# Minibinder substitutions against an archaeal molybdopterin synthase sulfur carrier subunit

Target, the molybdopterin synthase sulfur carrier subunit from Archaea: MMVIKVKIFSTLAEKVGIREMDIEYKPKMTVRDIAKILASKYPKILELLDTEEILTAVNHRYTSPDTEVKDGDEVAFMPPVSGG

Starting binder: MKKYKLEITLYDKNGKPVAVIEIVSDEPFSEDEAYEIAAKIGKQFKGPANASFEIKEFKENVQ

The two are predicted to dock like this:
Amino acid sequence: MMVIKVKIFSTLAEKVGIREMDIEYKPKMTVRDIAKILASKYPKILELLDTEEILTAVNHRYTSPDTEVKDGDEVAFMPPVSGG
Amino acid sequence: MKKYKLEITLYDKNGKPVAVIEIVSDEPFSEDEAYEIAAKIGKQFKGPANASFEIKEFKENVQ
């Protein structure tokens, strides 16, 4: 079974209720698809993603939520930085 | 003496690296700190730019 490592940082982790989980990799899966899975724990996450109030990254590189992930990738979700 | 480096790469819209910034510390960087610093620099440098980071450990010869 192939997995994606999902990490949630800062105050967002408190709202989601977890800091880390594994999700089964599926072909053509995007960061947004992973956010849909997280929405079962924190439904507001999809609205925040659509209004660019959540930052997303793949393998320590910030990218758009529409980025396709690969088997074994690490995907991170965090709130926006203050001051801007 | 052991040192830690946070190396941040900034990319243009085509994915080409355009800048590298190094921050050196006597203390380890957490992933939380690395993500926050990289986002702040990317935002301040060129607005909403792609950024990536790498955390490294190295030894500095001090004489």

All structures and binding outcomes here were computed, and none was measured.

## The first helix and third strand

The first mutant was E31A+A39V+K40R+K43V. Binder E31 had formed a salt bridge with target K7, touched F9 and hydrogen-bonded to H60. Binder A39 had met target Y62 and V81, K40 met V81, and K43 met G84. The mutant looked like a far worse predicted binder than its parent, the starting design. No reliable pose emerged. Losing the salt bridge may have contributed, but no substitution was isolated.

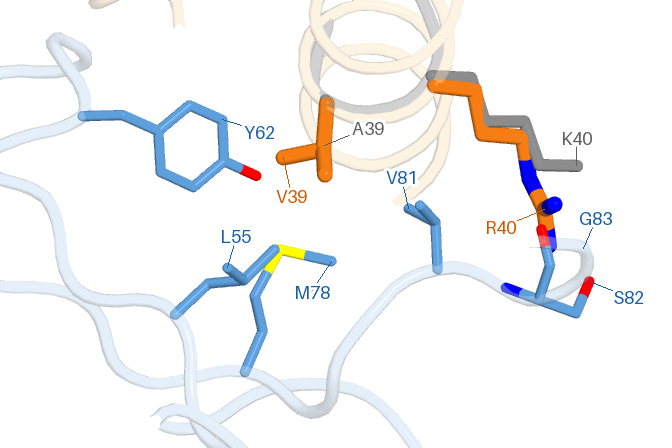
A39V and K40R overlaid on the parent's pose near target Y62, M78 and V81, with old side chains gray, new ones orange and target residues blue. Each close-up shows one of several predicted models, with close polar atoms joined by dashes; the text counts only contacts that most of the models share.

F53R replaced a third-strand residue that lay against target H60 and shared a backbone hydrogen bond with it. The predicted outcome, relative to the parent, was a loss. The model found no convincing placement, perhaps because a flexible, charged chain substituted poorly for the ring.

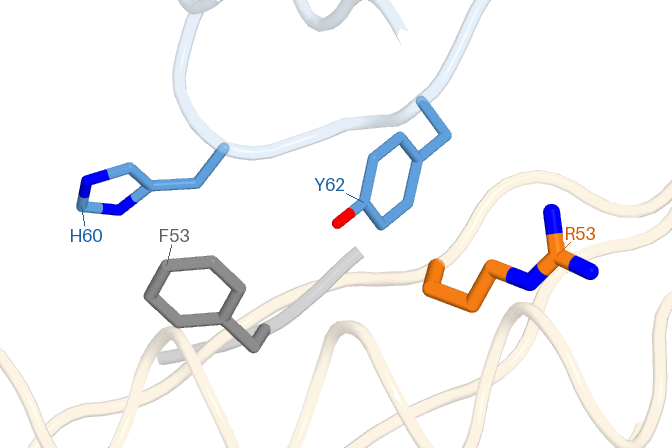
F53R overlaid on the parent's pose beside target H60 and Y62.

E31Q+E36T+A39M+K40Q neutralized the partner of target K7 and changed helix residues near target V81 and Y62, which binder E36 had only grazed. The set shifted predicted binding unfavorably. Its pose was uncertain, and either the missing charge or added bulk at position 39 could have mattered.

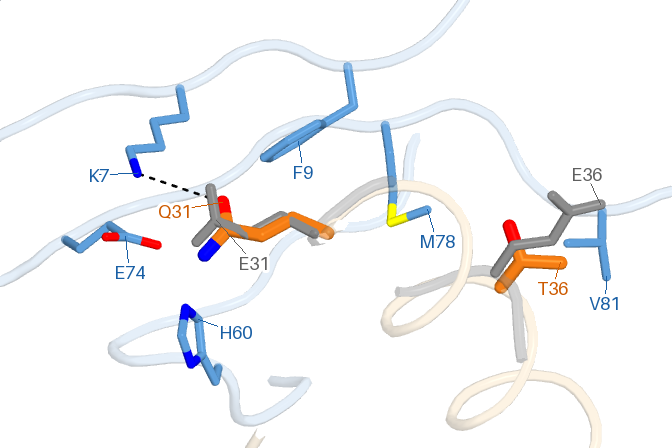
E31Q and E36T with target K7, F9, H60 and V81.

E31D shortened the acid facing target K7, F9 and H60. The mutant was predicted to perform on par with the parent, which was retained. D31 kept the K7 salt bridge and F9 contact, losing the H60 hydrogen bond but also the proximity to like-charged target E74. Binder Y35 gained a hydrogen bond to E74 and lost touch with A57. These changes may have offset each other.

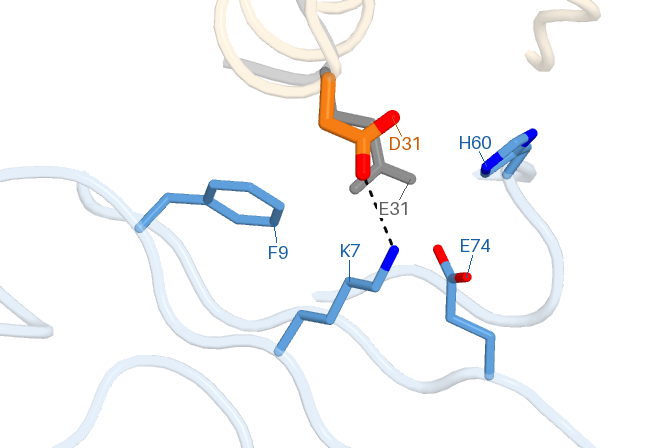
E31D with target K7, F9, H60 and E74.

A51E lengthened a strand residue whose backbone hydrogen-bonded to that of target Y62. The predicted consequence was stronger binding, and this mutant became the parent. E51 kept the backbone bond and rested against Y62, while binder N50 gained hydrogen bonds to target R61 and the Y62 backbone. Together these probably secured the strand pairing.

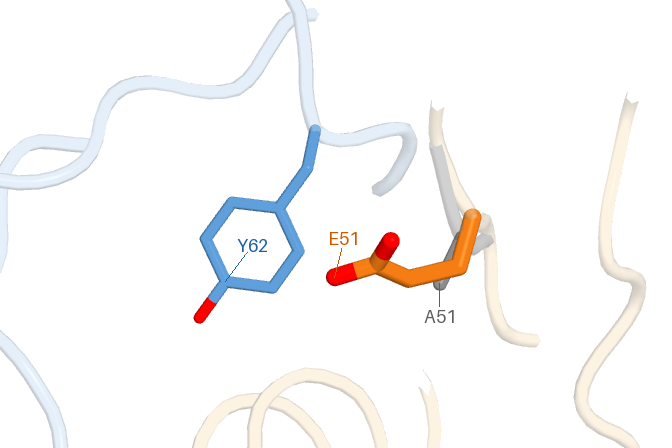
A51E beside target Y62.

A38F put a ring at a helix position that had only brushed target Y62. It looked like a much weaker binder than the parent in the prediction. No dependable pose was found, possibly because there was too little room for phenylalanine.

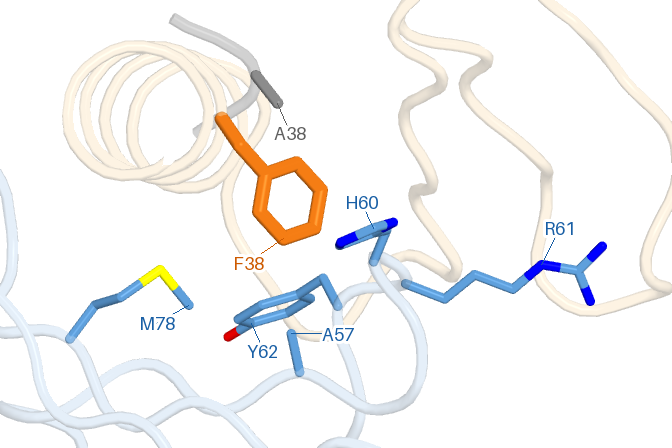
A38F with target H60, R61, Y62 and M78.

## The loops and the helix face around Y35

G15D+D32E+K40R+P48V came next. Binder G15 had skimmed target R61, D32 had touched F9, K40 had touched V81, and P48 had no consistent contact. The computed outcome against the parent was a gain, and all four were carried forward.

D15 formed a salt bridge with target R61, E32 reached S10 as well as F9, and R40 added a hydrogen bond to the S82 backbone. V48 made no lasting contact. Binder N50 traded its R61 hydrogen bond for contact with Y62, which the E51 side chain no longer rested against. The new polar bonds plausibly helped, although credit could not be divided.

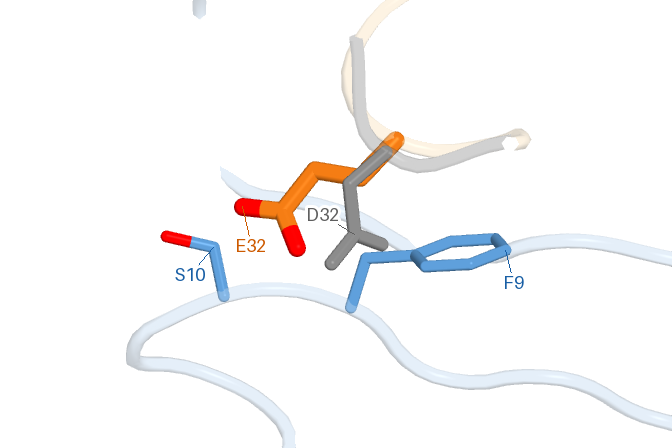
D32E with target F9 and S10.

E32R+Y35F+E36D+F53M included binder Y35, which had nestled among target F9, A57, H60, Y62, A76 and M78 and made a hydrogen bond involving the backbone with Y62. Binder E32 had met F9 and S10, E36 met V81, and F53 met H60. The set shifted predicted binding sharply for the worse. With no trustworthy pose, the lost hydroxyl, charge reversal and lost F53 ring all remained possible causes.

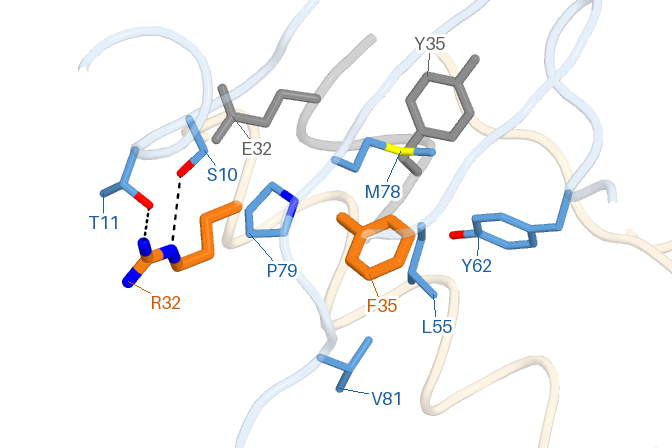
Y35F and E32R with target S10, Y62, M78 and V81.

E32R+Y35S+R40L+F53Y revisited binder positions 32, 35 and 53 and replaced the arginine that touched target V81 and bonded to S82. In the model it performed far worse than the parent. Its placement was unresolved. Serine could hardly fill the tyrosine's space, and leucine's side chain cannot hydrogen-bond, but neither was tested alone.

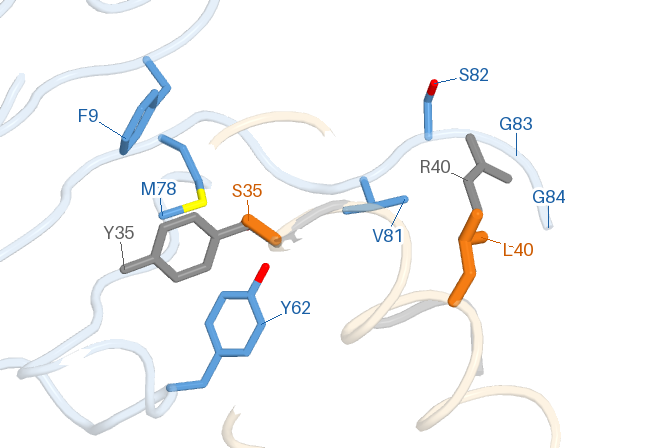
Y35S and R40L overlaid on the parent's pose near target F9, Y62, M78 and S82.

Y11K+E32D+Y35W+F53Y changed the same three positions along with binder Y11, which had leaned on target R61. The predicted consequence was greatly weakened binding. Again no firm pose emerged. Tryptophan may have crowded the site, or lysine repelled R61. Because all three of these mutants changed positions 32, 35 and 53 together, Y35 could not be singled out.

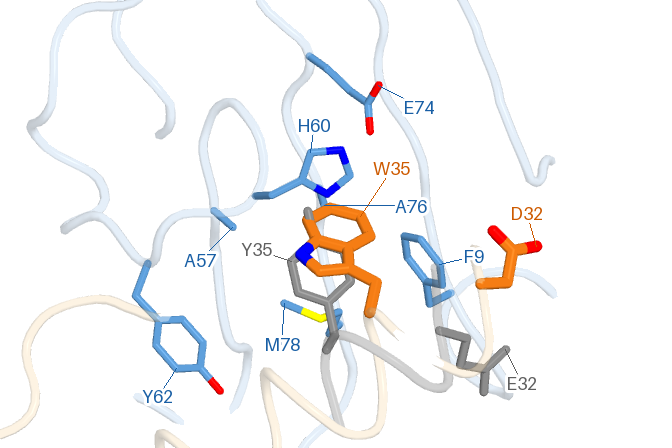
Y35W and E32D with target F9, H60, Y62 and M78.

## The strands beside target H60, R61 and Y62

S52T added a methyl group to a binder residue lying against target R61. The mutant looked like a far poorer predicted binder than the parent. T52 still touched R61, so the contacts did not explain the drop. A branched side chain may have fitted badly there.

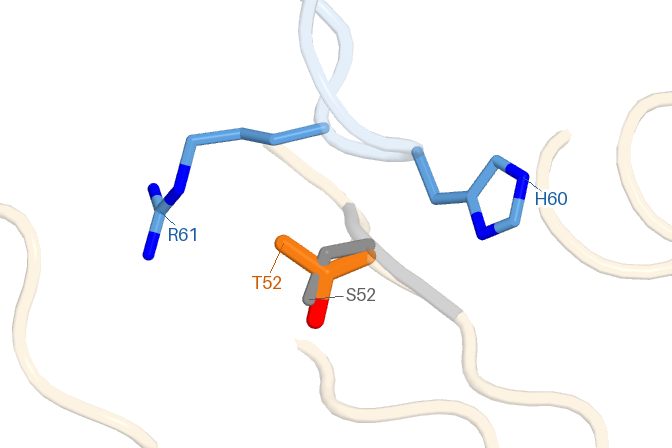
S52T with target H60 and R61.

Y11T removed the first-strand ring that leaned on target R61. The predicted outcome was a wash, and the parent stayed. T11 scarcely reached R61, but binder N50 now touched and hydrogen-bonded to it, giving up its side-on contact with Y62. That rearrangement may have compensated for the ring.

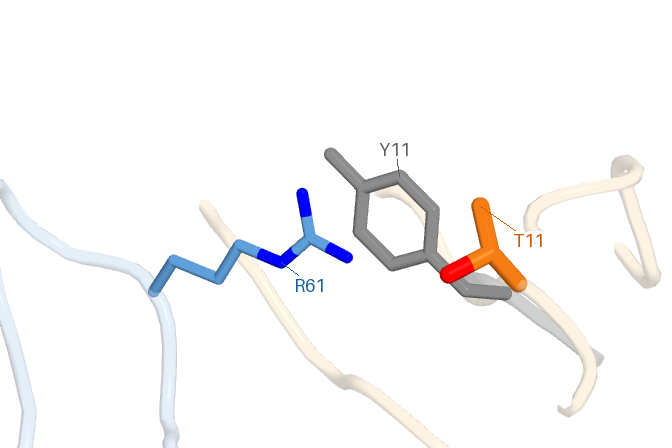
Y11T beside target R61.

E51D shortened the residue paired through its backbone with target Y62. It shifted modelled binding unfavorably. The backbone bond survived, and the contacts offered no explanation. Aspartate's generally poor fit in strands is one possibility, and negative charge alone seemed insufficient.

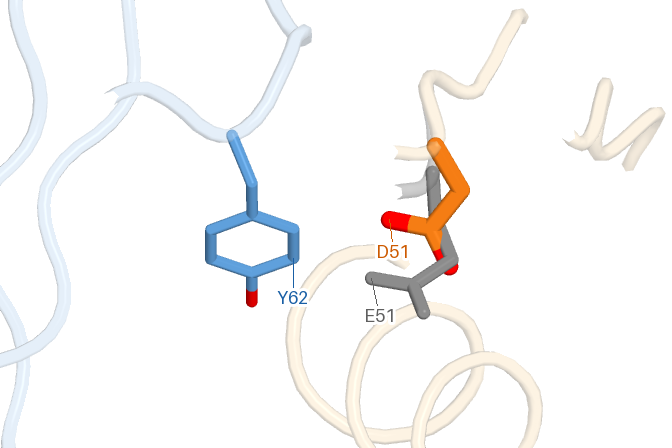
E51D beside target Y62.

S52A removed the hydroxyl from the serine against target R61. The mutant was predicted to perform better than the parent and replaced it. A52 kept the R61 contact, binder N50 exchanged its hydrogen bond to the Y62 backbone for one to R61, and E51 again rested against Y62. Taken with S52T, this suggested a tight spot suited to a small, nonpolar side chain.

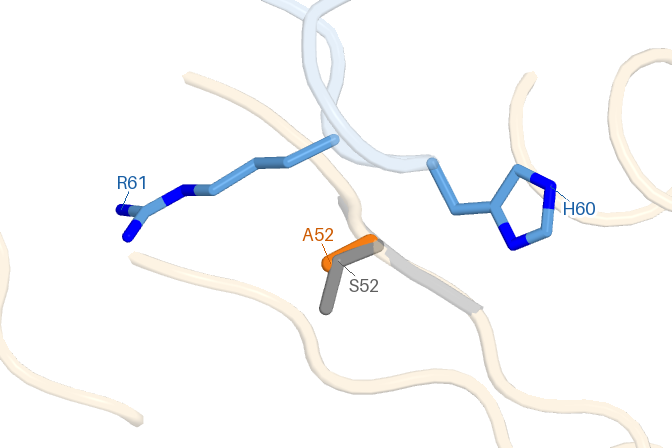
S52A with target H60 and R61.

E51W placed a large ring where glutamate had both touched and backbone-bonded to target Y62. The computed consequence was weaker binding. W51 kept both interactions, but binder Y35 and A39 lost their contacts with Y62, including the Y35 hydrogen bond. The indole probably came between the helix and that tyrosine.

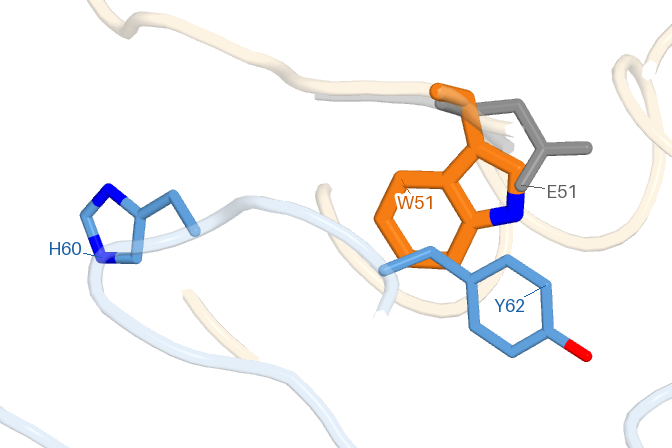
E51W with target H60 and Y62.

F53Q replaced the ring against target H60, at a position also backbone-bonded to it. The mutant looked like a much worse predicted binder than the parent. Q53 held no stable target contact, binder N50 lost R61 and Y62, and E51 lost its backbone bond to Y62. As F53R had suggested, the phenyl ring probably helped hold the strand in place.

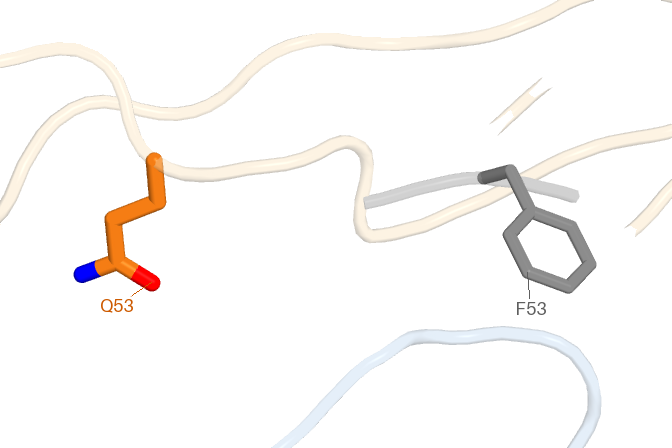
F53Q with the parent overlaid on the new pose and no target residue close enough to be drawn.

## The interface as a whole

The best design carried G15D+D32E+K40R+P48V+A51E+S52A. It was predicted to bind far better than the start, with a confidently modelled interface.

Final binder: MKKYKLEITLYDKNDKPVAVIEIVSDEPFSEEEAYEIAARIGKQFKGVANEAFEIKEFKENVQ

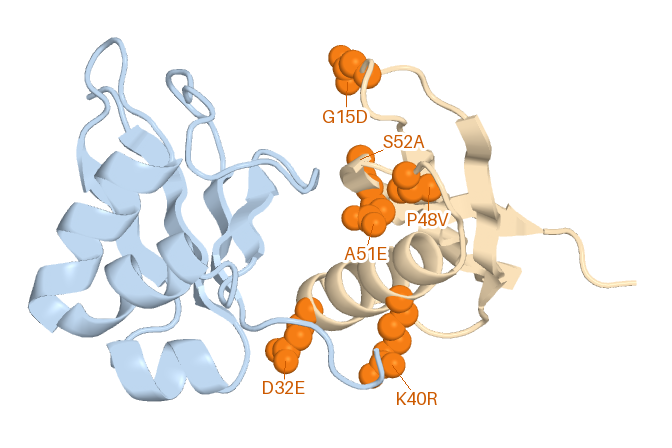
The final complex, with the target pale blue, the binder pale orange and side chains that differ from the start as orange spheres.

The predictions favored a binder strand paired with target H60 and Y62 through the backbones of positions 53 and 51. They preferred phenylalanine at 53, alanine at 52 and glutamate at 51, with N50 bonding to target R61. They disfavored arginine or glutamine at 53, threonine at 52, and aspartate or tryptophan at 51. Binder position 11 tolerated threonine in place of its ring.

On the helix, the favored designs kept Y35 in the largely hydrophobic patch around target F9, Y62 and M78, although it was never changed alone. Either acid served at binder position 31, opposite target K7. Alanine was preferred to phenylalanine at 38, while the case for keeping A39 small rested only on combined substitutions. At the rim, the predictions favored, as a group, binder D15 facing target R61, R40 reaching the S82 backbone, and E32, which in the final model also formed a salt bridge with target R19.